The nanobody in this walk-through covers a patch of shikimate kinase from Catonella, an enzyme that phosphorylates shikimate on the route to aromatic amino acids. The patch is mostly helical, with loops at its edges. Nonpolar side chains run through its middle, acidic residues and a glycine-rich loop lie to one side, and several basic residues are spread around the rest. The structures and the outcomes below all came from computation, so every statement about binding is a prediction, not a measurement.

Target, shikimate kinase: MMKNIVLIGFMGSGKTTIGKSLEEKTDMVFVDTDELIEAYEGCKISEIFADKGEAYFRRLENETLKNLLASTDNKVISTGGGIIINQANIPLLKQLGKVFYLRIKPETVLERLEGDKTRPLLIGEDKLVKVEQLMTDRKELYEMAADKTIDTDGLSVSEIVGKILEDFT

Starting nanobody: QVQLQESGGGLVQAGGSLRLSCAASGSLASYDLVGWYRQAPGKEREFVAAIYRDGSISYADSVKGRFTISRDNAKNTVYLQMNSLKPEDTAVYYCAVLDLLLLYQMYWGQGTQVTVSS

Here is the predicted structure of the unmutated complex.
Amino acid sequence: MMKNIVLIGFMGSGKTTIGKSLEEKTDMVFVDTDELIEAYEGCKISEIFADKGEAYFRRLENETLKNLLASTDNKVISTGGGIIINQANIPLLKQLGKVFYLRIKPETVLERLEGDKTRPLLIGEDKLVKVEQLMTDRKELYEMAADKTIDTDGLSVSEIVGKILEDFT
Amino acid sequence: QVQLQESGGGLVQAGGSLRLSCAASGSLASYDLVGWYRQAPGKEREFVAAIYRDGSISYADSVKGRFTISRDNAKNTVYLQMNSLKPEDTAVYYCAVLDLLLLYQMYWGQGTQVTVSS
């Protein structure tokens, strides 16, 4: 019945890397909802936010999920980090297929933020506390949307892919 | 949560200039967009100017050549220099940032009133 793998989680949680590995190891096709939105709009997501606003972008996310529901199955669908902000998307994600939440610890998010040369370090006091609070605001929504949560810290890409395929089949 | 505070608004005659400032509690360099928007009475909030993470700058057609956006990362502040002001520039001006890394959200300041009299 479920014919797609759906990946949710924060940017940097490994959705793209895991999704492409799943594509390599199966006959499934990798798609990314943010890339679909950019292709449809002809511009970058940041430009969509600037020119059309957040509410418009949220509608694009919703419409993209509806279009995927109407399309052929057998996909690994990676989603943007904000896909669950519009809670009307949660039932759509569950209808699309089996939803895997790729969960990472705040410490790992902070490490990736500090190592990303394109995104400077957060300003101010305890950076870990800031990251924890940002993640807490979204944790419940990801958990509500997920059919399965995978704690990814300490696991290789191969191990995570194996867990997904075991649960999917 | 990011806190943004605008300042520098006020009353000015047409043809005059104002400089708006926005102080941020988080690093401005970390956002995918840092920008200015405005909302006139009875109208929707509209885009004015933005600096993107790659350093490129965009302006609304109505303000090109008259407004200049800039930022000072050391002071964690973004500016809007508004020259040759017109009565149609009258609005509440909002500073905004976009985070596409963790939260996929826009964050808004409280706004500062700019009034341009003829």
């Amino acid at each position: 019945m479920m014919k797609n793998i759906v990946l949710i989680g924060f940017m940097g949680s490994g959705k793209t890397t895991i999704g492409k590995s799943l594509e390599e190891k199966t006959d499934m096709v990798f798609v990314d909802t943010d890339e679909l939105i950019e292709a449809y709009e002809g511009c970058k997501i940041s430009e969509i936010f600037a020119d059309k606003g957040e509410a418009y972008f949220r509608r694009l996310e919703n419409e993209t999920l509806k279009n995927l529901l109407a399309s052929t199955d057998n996909k690994v669908i990676s989603t943007g980090g904000g896909i669950i902000i519009n809670q009307a998307n949660i039932p759509l994600l569950k209808q699309l297929g089996k939803v895997f939440y790729l969960r990472i610890k705040p410490e790992t998010v902070l490490e990736r933020l500090e190592g990303d040369k394109t995104r400077p370090l957060l300003i101010g006091e305890d950076k870990l506390v800031k990251v924890e609070q940002l993640m807490t605001d979204r944790k419940e929504l990801y958990e509500m949307a997920a059919d399965k949560t995978i704690d990814t810290d300490g696991l290789s890409v191969s191990e995570i892919v194996g867990k997904i395929l075991e649960d999917f089949t | 949560q990011v806190q943004l505070q605008e300042s520098g608004g006020g009353l000015v005659q047409a043809g005059g200039s104002l400089r708006l400032s926005c102080a941020a509690s988080g690093s401005l360099a970390s956002y995918d967009l840092v920008g200015w928007y405005r909302q006139a009475p009875g109208k929707e909030r509209e885009f004015v100017a933005a600096i993107y993470r790659d350093g490129s700058i965009s302006y609304a057609d109505s303000v090109k050549g008259r407004f200049t956006i800039s930022r000072d990362n050391a002071k964690n502040t973004v500016y809007l220099q508004m020259n040759s002001l017109k009565p149609e520039d009258t609005a509440v001006y909002y500073c905004a940032v976009l985070d596409l890394l963790l939260l996929y959200q826009m964050y808004w300041g409280q706004g500062t009133q700019v009034t341009v009299s003829s």

Residues are numbered sequentially along each chain, not by an antibody scheme. On the target, Ile45, Ser46, Phe49 and Ala50 formed the central helical surface, with Glu54, Phe57 and Arg58 further along. Asp34 and Gly80 to Gly82 lined a neighbouring pocket, while Arg119, Lys127, Leu134 and Arg138 lay around the other edges. The binder reached this surface with all three CDRs. The long CDR3 carried a run of leucines followed by Tyr104, and the framework residues Tyr37 and Phe47 met Ala50.

### Step 1: leucine 98 to tyrosine, leucine 103 to arginine, tyrosine 104 to glycine

All three mutations fell in CDR3. Leu98 lay against the target's Ser46 and Phe49. Leu103 touched Leu134 and Arg138, and its backbone hydrogen-bonded to Arg138. Tyr104 filled the pocket formed by Asp34, Phe57 and Gly80 to Gly82, with a hydrogen bond to Asp34 and a backbone hydrogen bond to Arg58.

In the model, the combination seemed to hurt binding badly, and the starting design remained the current lead. The variant had no reliable predicted placement, so its new contacts could not be read. One plausible factor is that arginine 103 brought positive charge towards the target's Arg138, but the three mutations were never separated here.

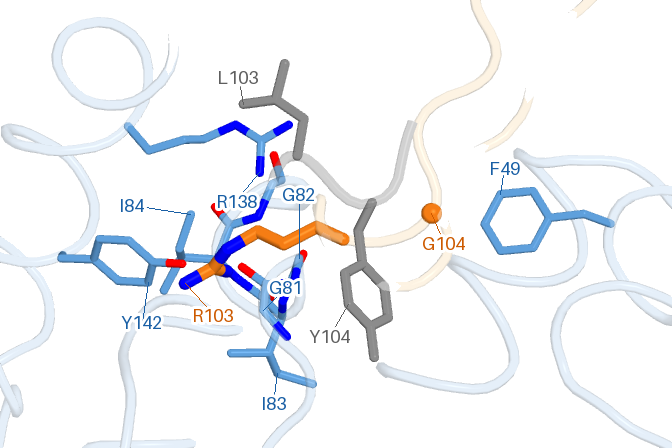
Close-up of tyrosine 104 to glycine and leucine 103 to arginine, laid onto the earlier design's pose, with the old side chains gray, the new ones orange and target residues including Phe49, Gly81, Gly82 and Arg138 blue. In every panel, a dashed line is a polar contact in that particular model; the discussion ignores those that don't recur across predictions.

### Step 2: arginine 53 to tryptophan

Arg53, in CDR2, lay against the target's Arg119, two positive charges side by side.

Swapping in tryptophan was predicted to leave a weaker binder of the target, so the lead was unchanged. Trp53 met Thr118 instead of Arg119, and the binder's Ala29 lost its contact with Pro120. The ring removed a like-charge pairing, but perhaps did not repay the contacts lost around it.

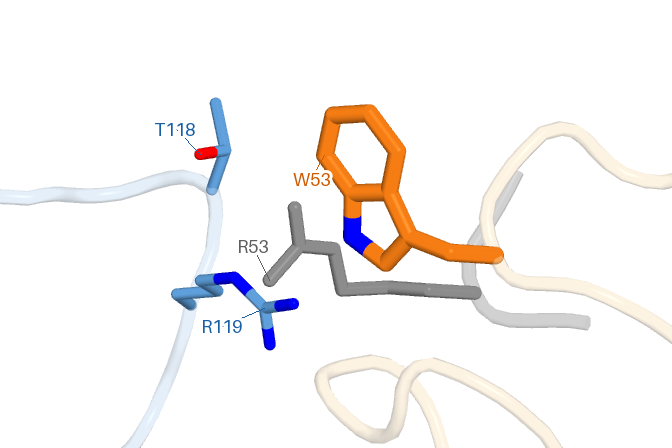
Close-up of arginine 53 to tryptophan beside the target's Thr118 and Arg119.

### Step 3: glutamine 105 to arginine

Gln105, near the end of CDR3, hydrogen-bonded to the target's Arg138.

Following this mutation, the modelled complex with the target was more stable, and the variant became the current lead. Arg105 gave up the bond to Arg138 and formed a salt bridge with Glu54, although it also sat near the like-charged Arg58. The likely gain was the pairing of opposite charges with Glu54.

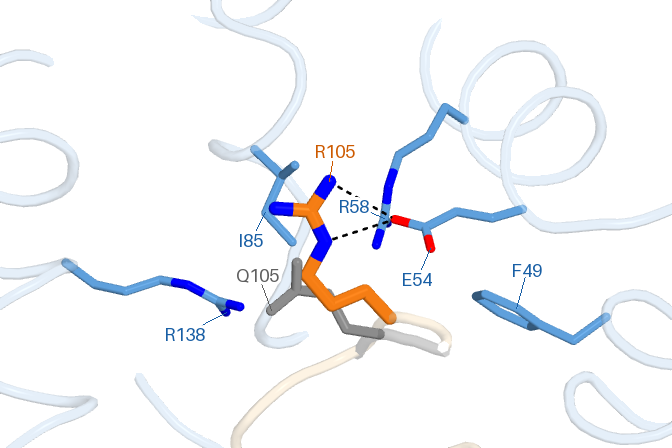
Close-up of glutamine 105 to arginine, with the target's Glu54, Arg58 and Arg138 among the residues drawn.

### Step 4: arginine 53 to tryptophan, on the new lead

With Arg105 in place, Arg53 had a richer set of contacts. Its side chain hydrogen-bonded to both the backbone and the side chain of the target's Thr118, and it still lay against Arg119.

The predicted affinity flag pointed down, and the lead stayed as it was. Trp53 touched both Thr118 and Arg119 but made neither hydrogen bond. Losing those polar contacts may have outweighed the larger aromatic surface.

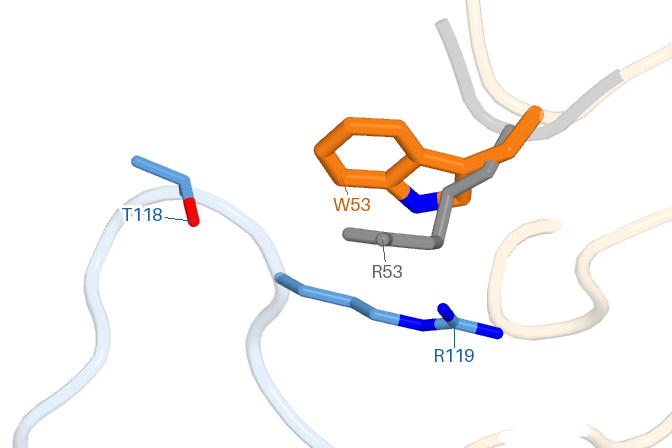
Close-up of arginine 53 to tryptophan in the design carrying Arg105, with the target's Thr118 and Arg119.

### Step 5: leucine 103 to threonine

Leu103 touched the target's Leu134, and its backbone hydrogen-bonded to Arg138.

This mutation seemed to help binding, according to the prediction, and was carried forward with Arg105 as the current lead. Thr103 kept both contacts, so the contact pattern does not explain the gain. Threonine is smaller and more polar than leucine, which may suit this edge of the interface.

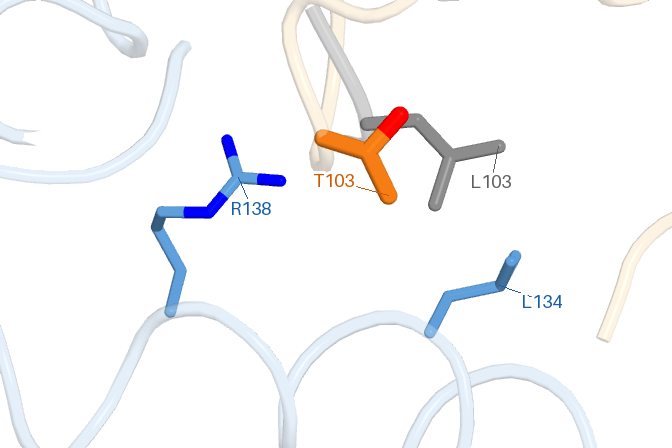
Close-up of leucine 103 to threonine beside the target's Leu134 and Arg138.

### Step 6: serine 30 to proline, aspartate 32 to asparagine, leucine 100 to methionine

Two mutations were in CDR1 and one in CDR3. The backbone of Ser30 hydrogen-bonded to the target's Arg119, and Asp32 formed a salt bridge with the same arginine. Leu100 lay against Ile45 and Phe49.

Swapping in all three was predicted to leave a weaker binder, and the lead was kept. Pro30 had no lasting contact, Asn32 only grazed Ser46, and Met100 kept Ile45 but lost Phe49. Leu101 also lost its contact with Arg119. Asparagine has no charge to pair with Arg119, a likely contributor, though the individual effects cannot be separated.

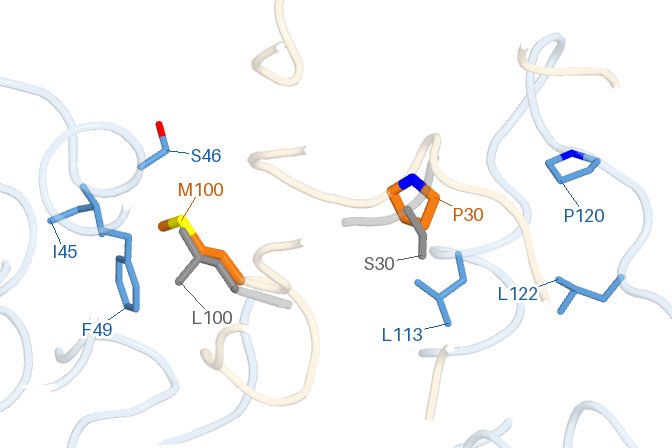
Close-up of leucine 100 to methionine and serine 30 to proline, with target residues including Ile45, Phe49 and Pro120.

### Step 7: arginine 53 to tryptophan, with threonine 103 present

In the current lead, Arg53 hydrogen-bonded to the target's Thr118 and lay against Arg119, with the like charges still close.

Following the mutation, the complex was predicted to be about equally stable, which was not enough to replace the lead. Trp53 settled into no lasting contact with the target. The contacts alone do not explain why losing them cost so little; relief from the nearby like charge may have offset part of the loss.

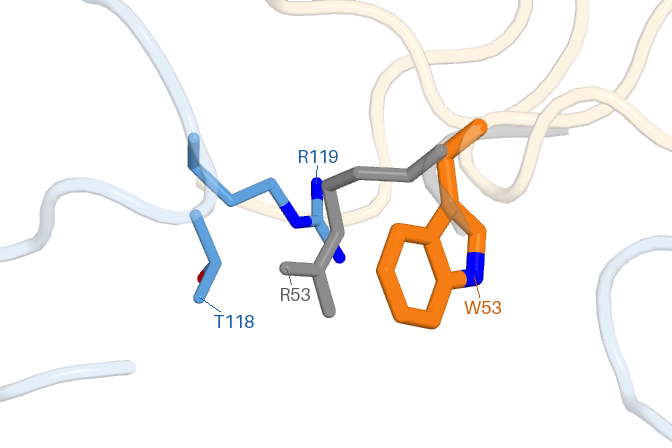
Close-up of arginine 53 to tryptophan in the design carrying Thr103 and Arg105, with the target's Thr118 and Arg119.

### Step 8: arginine 105 to glycine

Arg105 held its salt bridge with the target's Glu54 and also touched Ile85, with Arg58 close by.

Predicted affinity flag: down. The lead kept its arginine. Gly105 made only slight contact with Phe49, Glu54 and Arg58, and the framework residue Tyr37 lost some of its contact with Ala50. Glycine has no side chain to carry a charge, so the missing salt bridge is the likely reason.

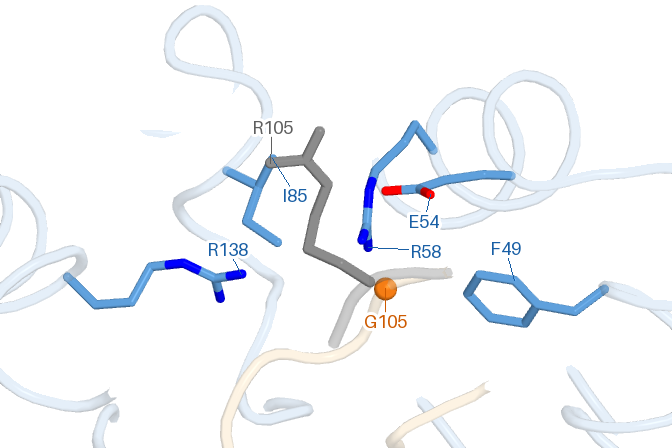
Close-up of arginine 105 to glycine, with the target's Glu54, Arg58 and Ile85 among the residues drawn.

### Step 9: threonine 103 to glutamine

Thr103 touched the target's Leu134, while its backbone hydrogen-bonded to Arg138.

The mutation seemed to hurt binding in the model, so Thr103 stayed. Yet Gln103 kept the existing contacts and added side-chain hydrogen bonds to Arg138 and to the backbone of Leu134. Elsewhere, Tyr37 lost contact with Ala50 and Arg105 lost some of its contact with Glu54. The longer side chain may have disturbed those neighbours, a reminder that more hydrogen bonds need not mean a better predicted binder.

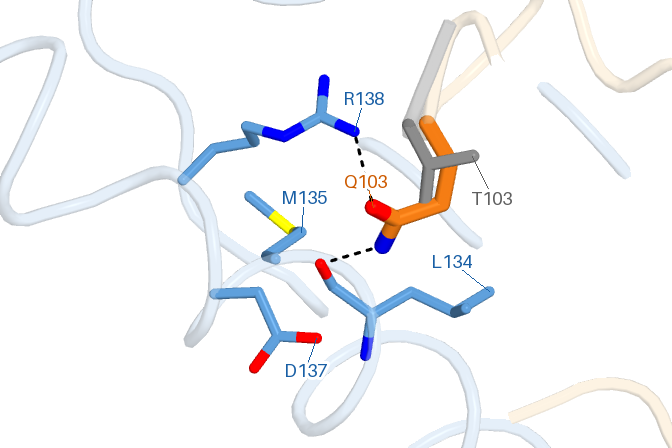
Close-up of threonine 103 to glutamine, with the target's Leu134 and Arg138 among the residues drawn.

### Step 10: arginine 53 to aspartate

Arg53 still hydrogen-bonded to the target's Thr118 and lay against Arg119. This mutation reversed its charge.

Swapping in aspartate was predicted to leave an about equally good binder, and the lead did not change. Asp53 formed no lasting contact, not even a salt bridge with Arg119, and Leu101 lost its contact with that arginine. Aspartate is shorter than arginine, so it may simply not have reached; opposite charge alone was not enough.

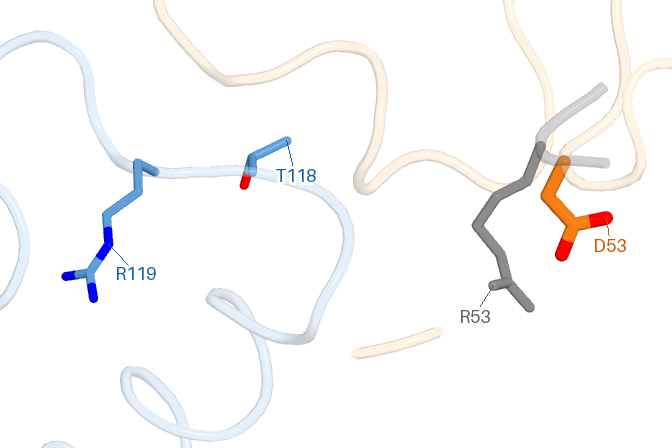
Close-up of arginine 53 to aspartate beside the target's Thr118 and Arg119.

### Step 11: leucine 101 to methionine, tyrosine 104 to aspartate, arginine 105 to glycine

Leu101 touched the target's Met11, Leu113 and Arg119. Tyr104 occupied the pocket by Phe57 and the glycine loop, hydrogen-bonding to Asp34, and Arg105 held Glu54.

Following these mutations, the complex was predicted to be far less stable, and the lead was retained. The model again gave no trustworthy placement, so no new contacts can be described. Aspartate 104 would have brought negative charge towards Asp34, a possible problem, but the combination does not show which mutation did the damage.

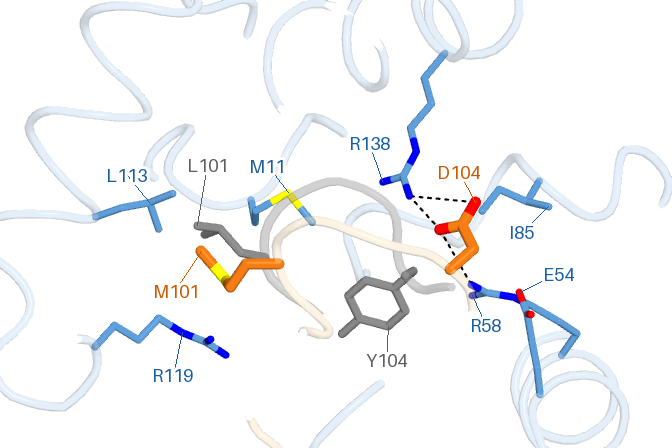
Close-up of tyrosine 104 to aspartate and leucine 101 to methionine, with target residues including Met11, Arg58, Leu113 and Arg119.

### Step 12: leucine 101 to alanine

Leu101 touched the target's Met11, Leu113 and Arg119.

The predicted affinity flag was flat, and the lead kept leucine. Ala101 touched only Arg119. The contacts with Met11 and Leu113 therefore seemed to contribute little overall, even though the smaller side chain gave up nonpolar surface.

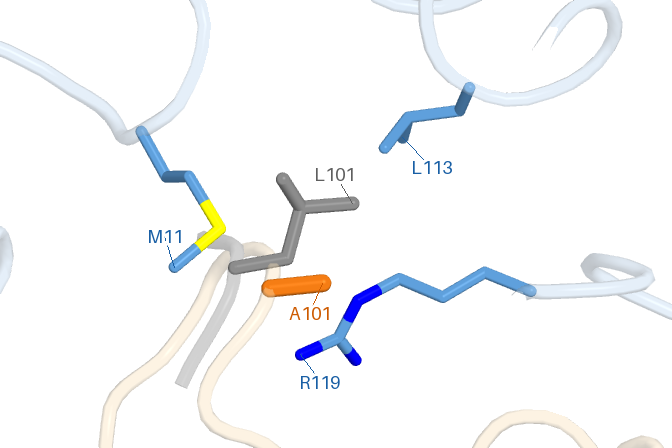
Close-up of leucine 101 to alanine, with the target's Met11, Leu113 and Arg119.

### Step 13: leucine 101 to isoleucine

The same leucine, with the same three target contacts, was now exchanged for a side chain of equal size and different branching.

This mutation seemed to matter little for binding, by the model's estimate, and the lead was unchanged. Ile101 kept Met11 and Arg119 but lost Leu113, and Tyr37 lost its contact with Ala50. Similar size and nonpolar character probably account for the similar result.

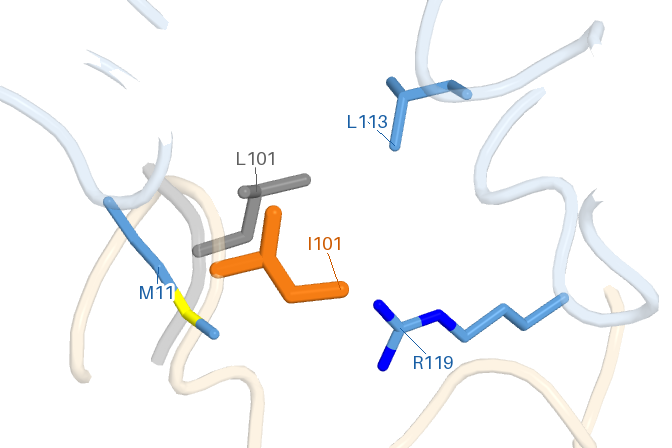
Close-up of leucine 101 to isoleucine, with the target's Met11, Leu113 and Arg119.

### Step 14: serine 30 to aspartate, leucine 33 to phenylalanine, arginine 53 to tryptophan

The backbone of Ser30 hydrogen-bonded to the target's Arg119, Leu33 lay against Ala50, and Arg53 met Thr118 and Arg119.

Swapping in all three was predicted to leave a stronger binder, and the variant became the current lead. Asp30 formed a salt bridge with Lys127, Phe33 reached Phe49 as well as Ala50, and Trp53 lay against Thr118 and Arg119. Leu101 gained Leu121 but lost Met11; Ala29 lost Pro120 and Tyr52 lost Ala50. The new opposite-charge pair and added aromatic surface plausibly helped, but the gain belongs to the set.

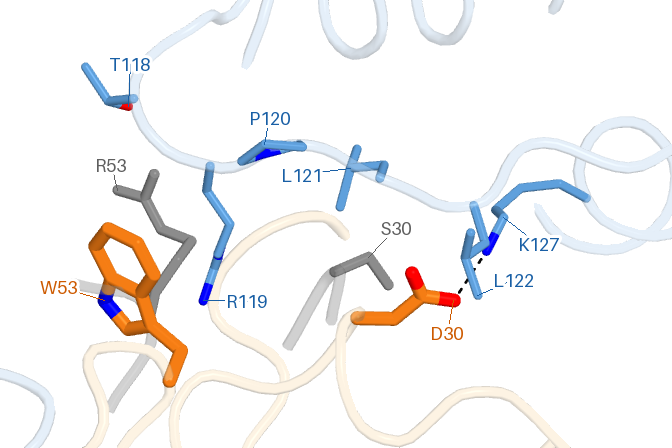
Close-up of arginine 53 to tryptophan and serine 30 to aspartate, with target residues including Thr118, Arg119 and Lys127.

### Step 15: tyrosine 104 to asparagine

Tyr104 hydrogen-bonded to the target's Asp34, lay against Phe57 and Gly80 to Gly82, and made a backbone hydrogen bond to Arg58.

Following the mutation, the complex was predicted to be about equally stable, so the lead kept tyrosine. Asn104 retained the backbone bond, added a side-chain hydrogen bond to Arg58, and touched only Gly82 in the pocket. Leu100 lost its contact with Ser46. The new polar contact may have compensated for the lost aromatic surface.

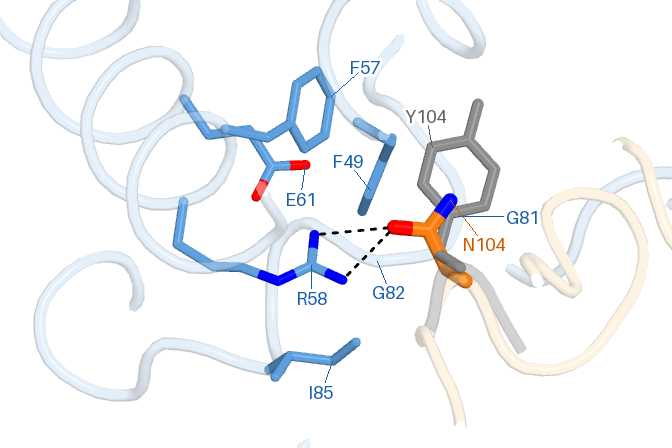
Close-up of tyrosine 104 to asparagine, with target residues including Phe57, Arg58, Gly81 and Gly82.

### Step 16: aspartate 32 to glutamate, leucine 98 to proline, tyrosine 104 to glycine

Asp32 formed a salt bridge with the target's Arg119, Leu98 touched Ser46 and Phe49, and Tyr104 filled its pocket as before.

The predicted affinity flag pointed sharply down, and the lead stood. Glu32 only brushed Ser46, Pro98 had no lasting contact, and Gly104 kept just its backbone bond to Arg58. Phe33 gained Ser46, but Asp30 lost its salt bridge with Lys127 and Trp53 lost Thr118. Losing two salt bridges and much side-chain contact together probably explains the drop, without showing which mutation began it.

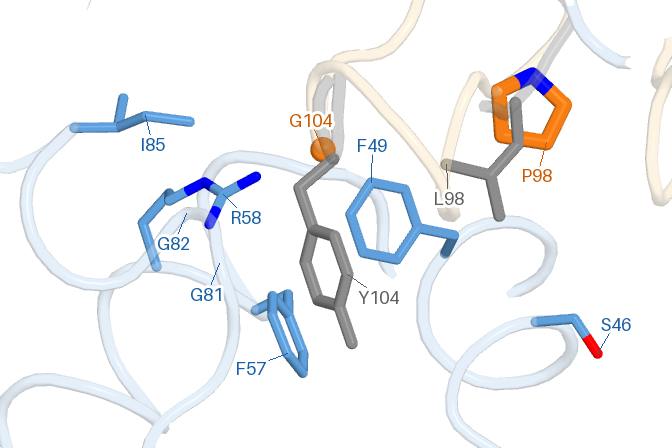
Close-up of tyrosine 104 to glycine and leucine 98 to proline, with target residues including Ser46, Phe49, Arg58 and Gly82.

### The final design

The best design overall was the lead from step 14, carrying Asp30, Phe33, Trp53, Thr103 and Arg105. It was predicted to bind far better than the starting nanobody.

Final nanobody: QVQLQESGGGLVQAGGSLRLSCAASGSLADYDFVGWYRQAPGKEREFVAAIYWDGSISYADSVKGRFTISRDNAKNTVYLQMNSLKPEDTAVYYCAVLDLLLTYRMYWGQGTQVTVSS

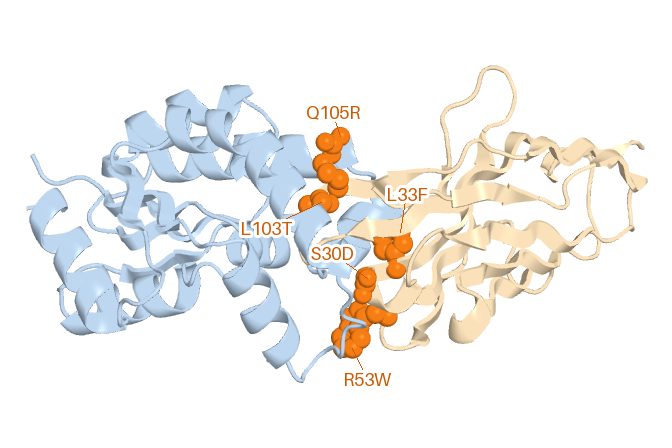
The whole final complex, with the target pale blue, the binder pale orange and the side chains that differ from the start shown as orange spheres.

### What this target wants from a binder

The predictions favor a positive side chain at position 105, facing the target's Glu54. Arginine improved on glutamine, and glycine lost ground. At 103, they favor small, polar threonine over leucine or glutamine, although contacts do not fully explain why.

In CDR1, acidic residues at 30 and 32 suit the basic Lys127 and Arg119. The support is indirect, because both positions were changed only in combinations. Asp32 lost its salt bridge when replaced by either asparagine or glutamate, so length may matter as well as charge. Phenylalanine at 33 fits the nonpolar surface of Phe49 and Ala50, but was also introduced alongside other mutations.

Position 53 depends on context. Tryptophan alone was predicted to be worse twice and neutral once, yet it belonged to the successful trio; aspartate was neutral. Position 101 tolerates leucine, isoleucine or alanine, so it is a poor place to expect large gains.

Leucines at 98 and 100 offer nonpolar contact with Phe49 and its neighbours, though no single mutation tested either. At 104, tyrosine fills the glycine-lined pocket and asparagine is a predicted equal. Glycine or aspartate there appeared only in combinations that fared far worse, so both call for caution rather than a firm ban. The broader advice is to match the target's charges, keep nonpolar side chains over its central helix, and avoid stripping several contacts at once.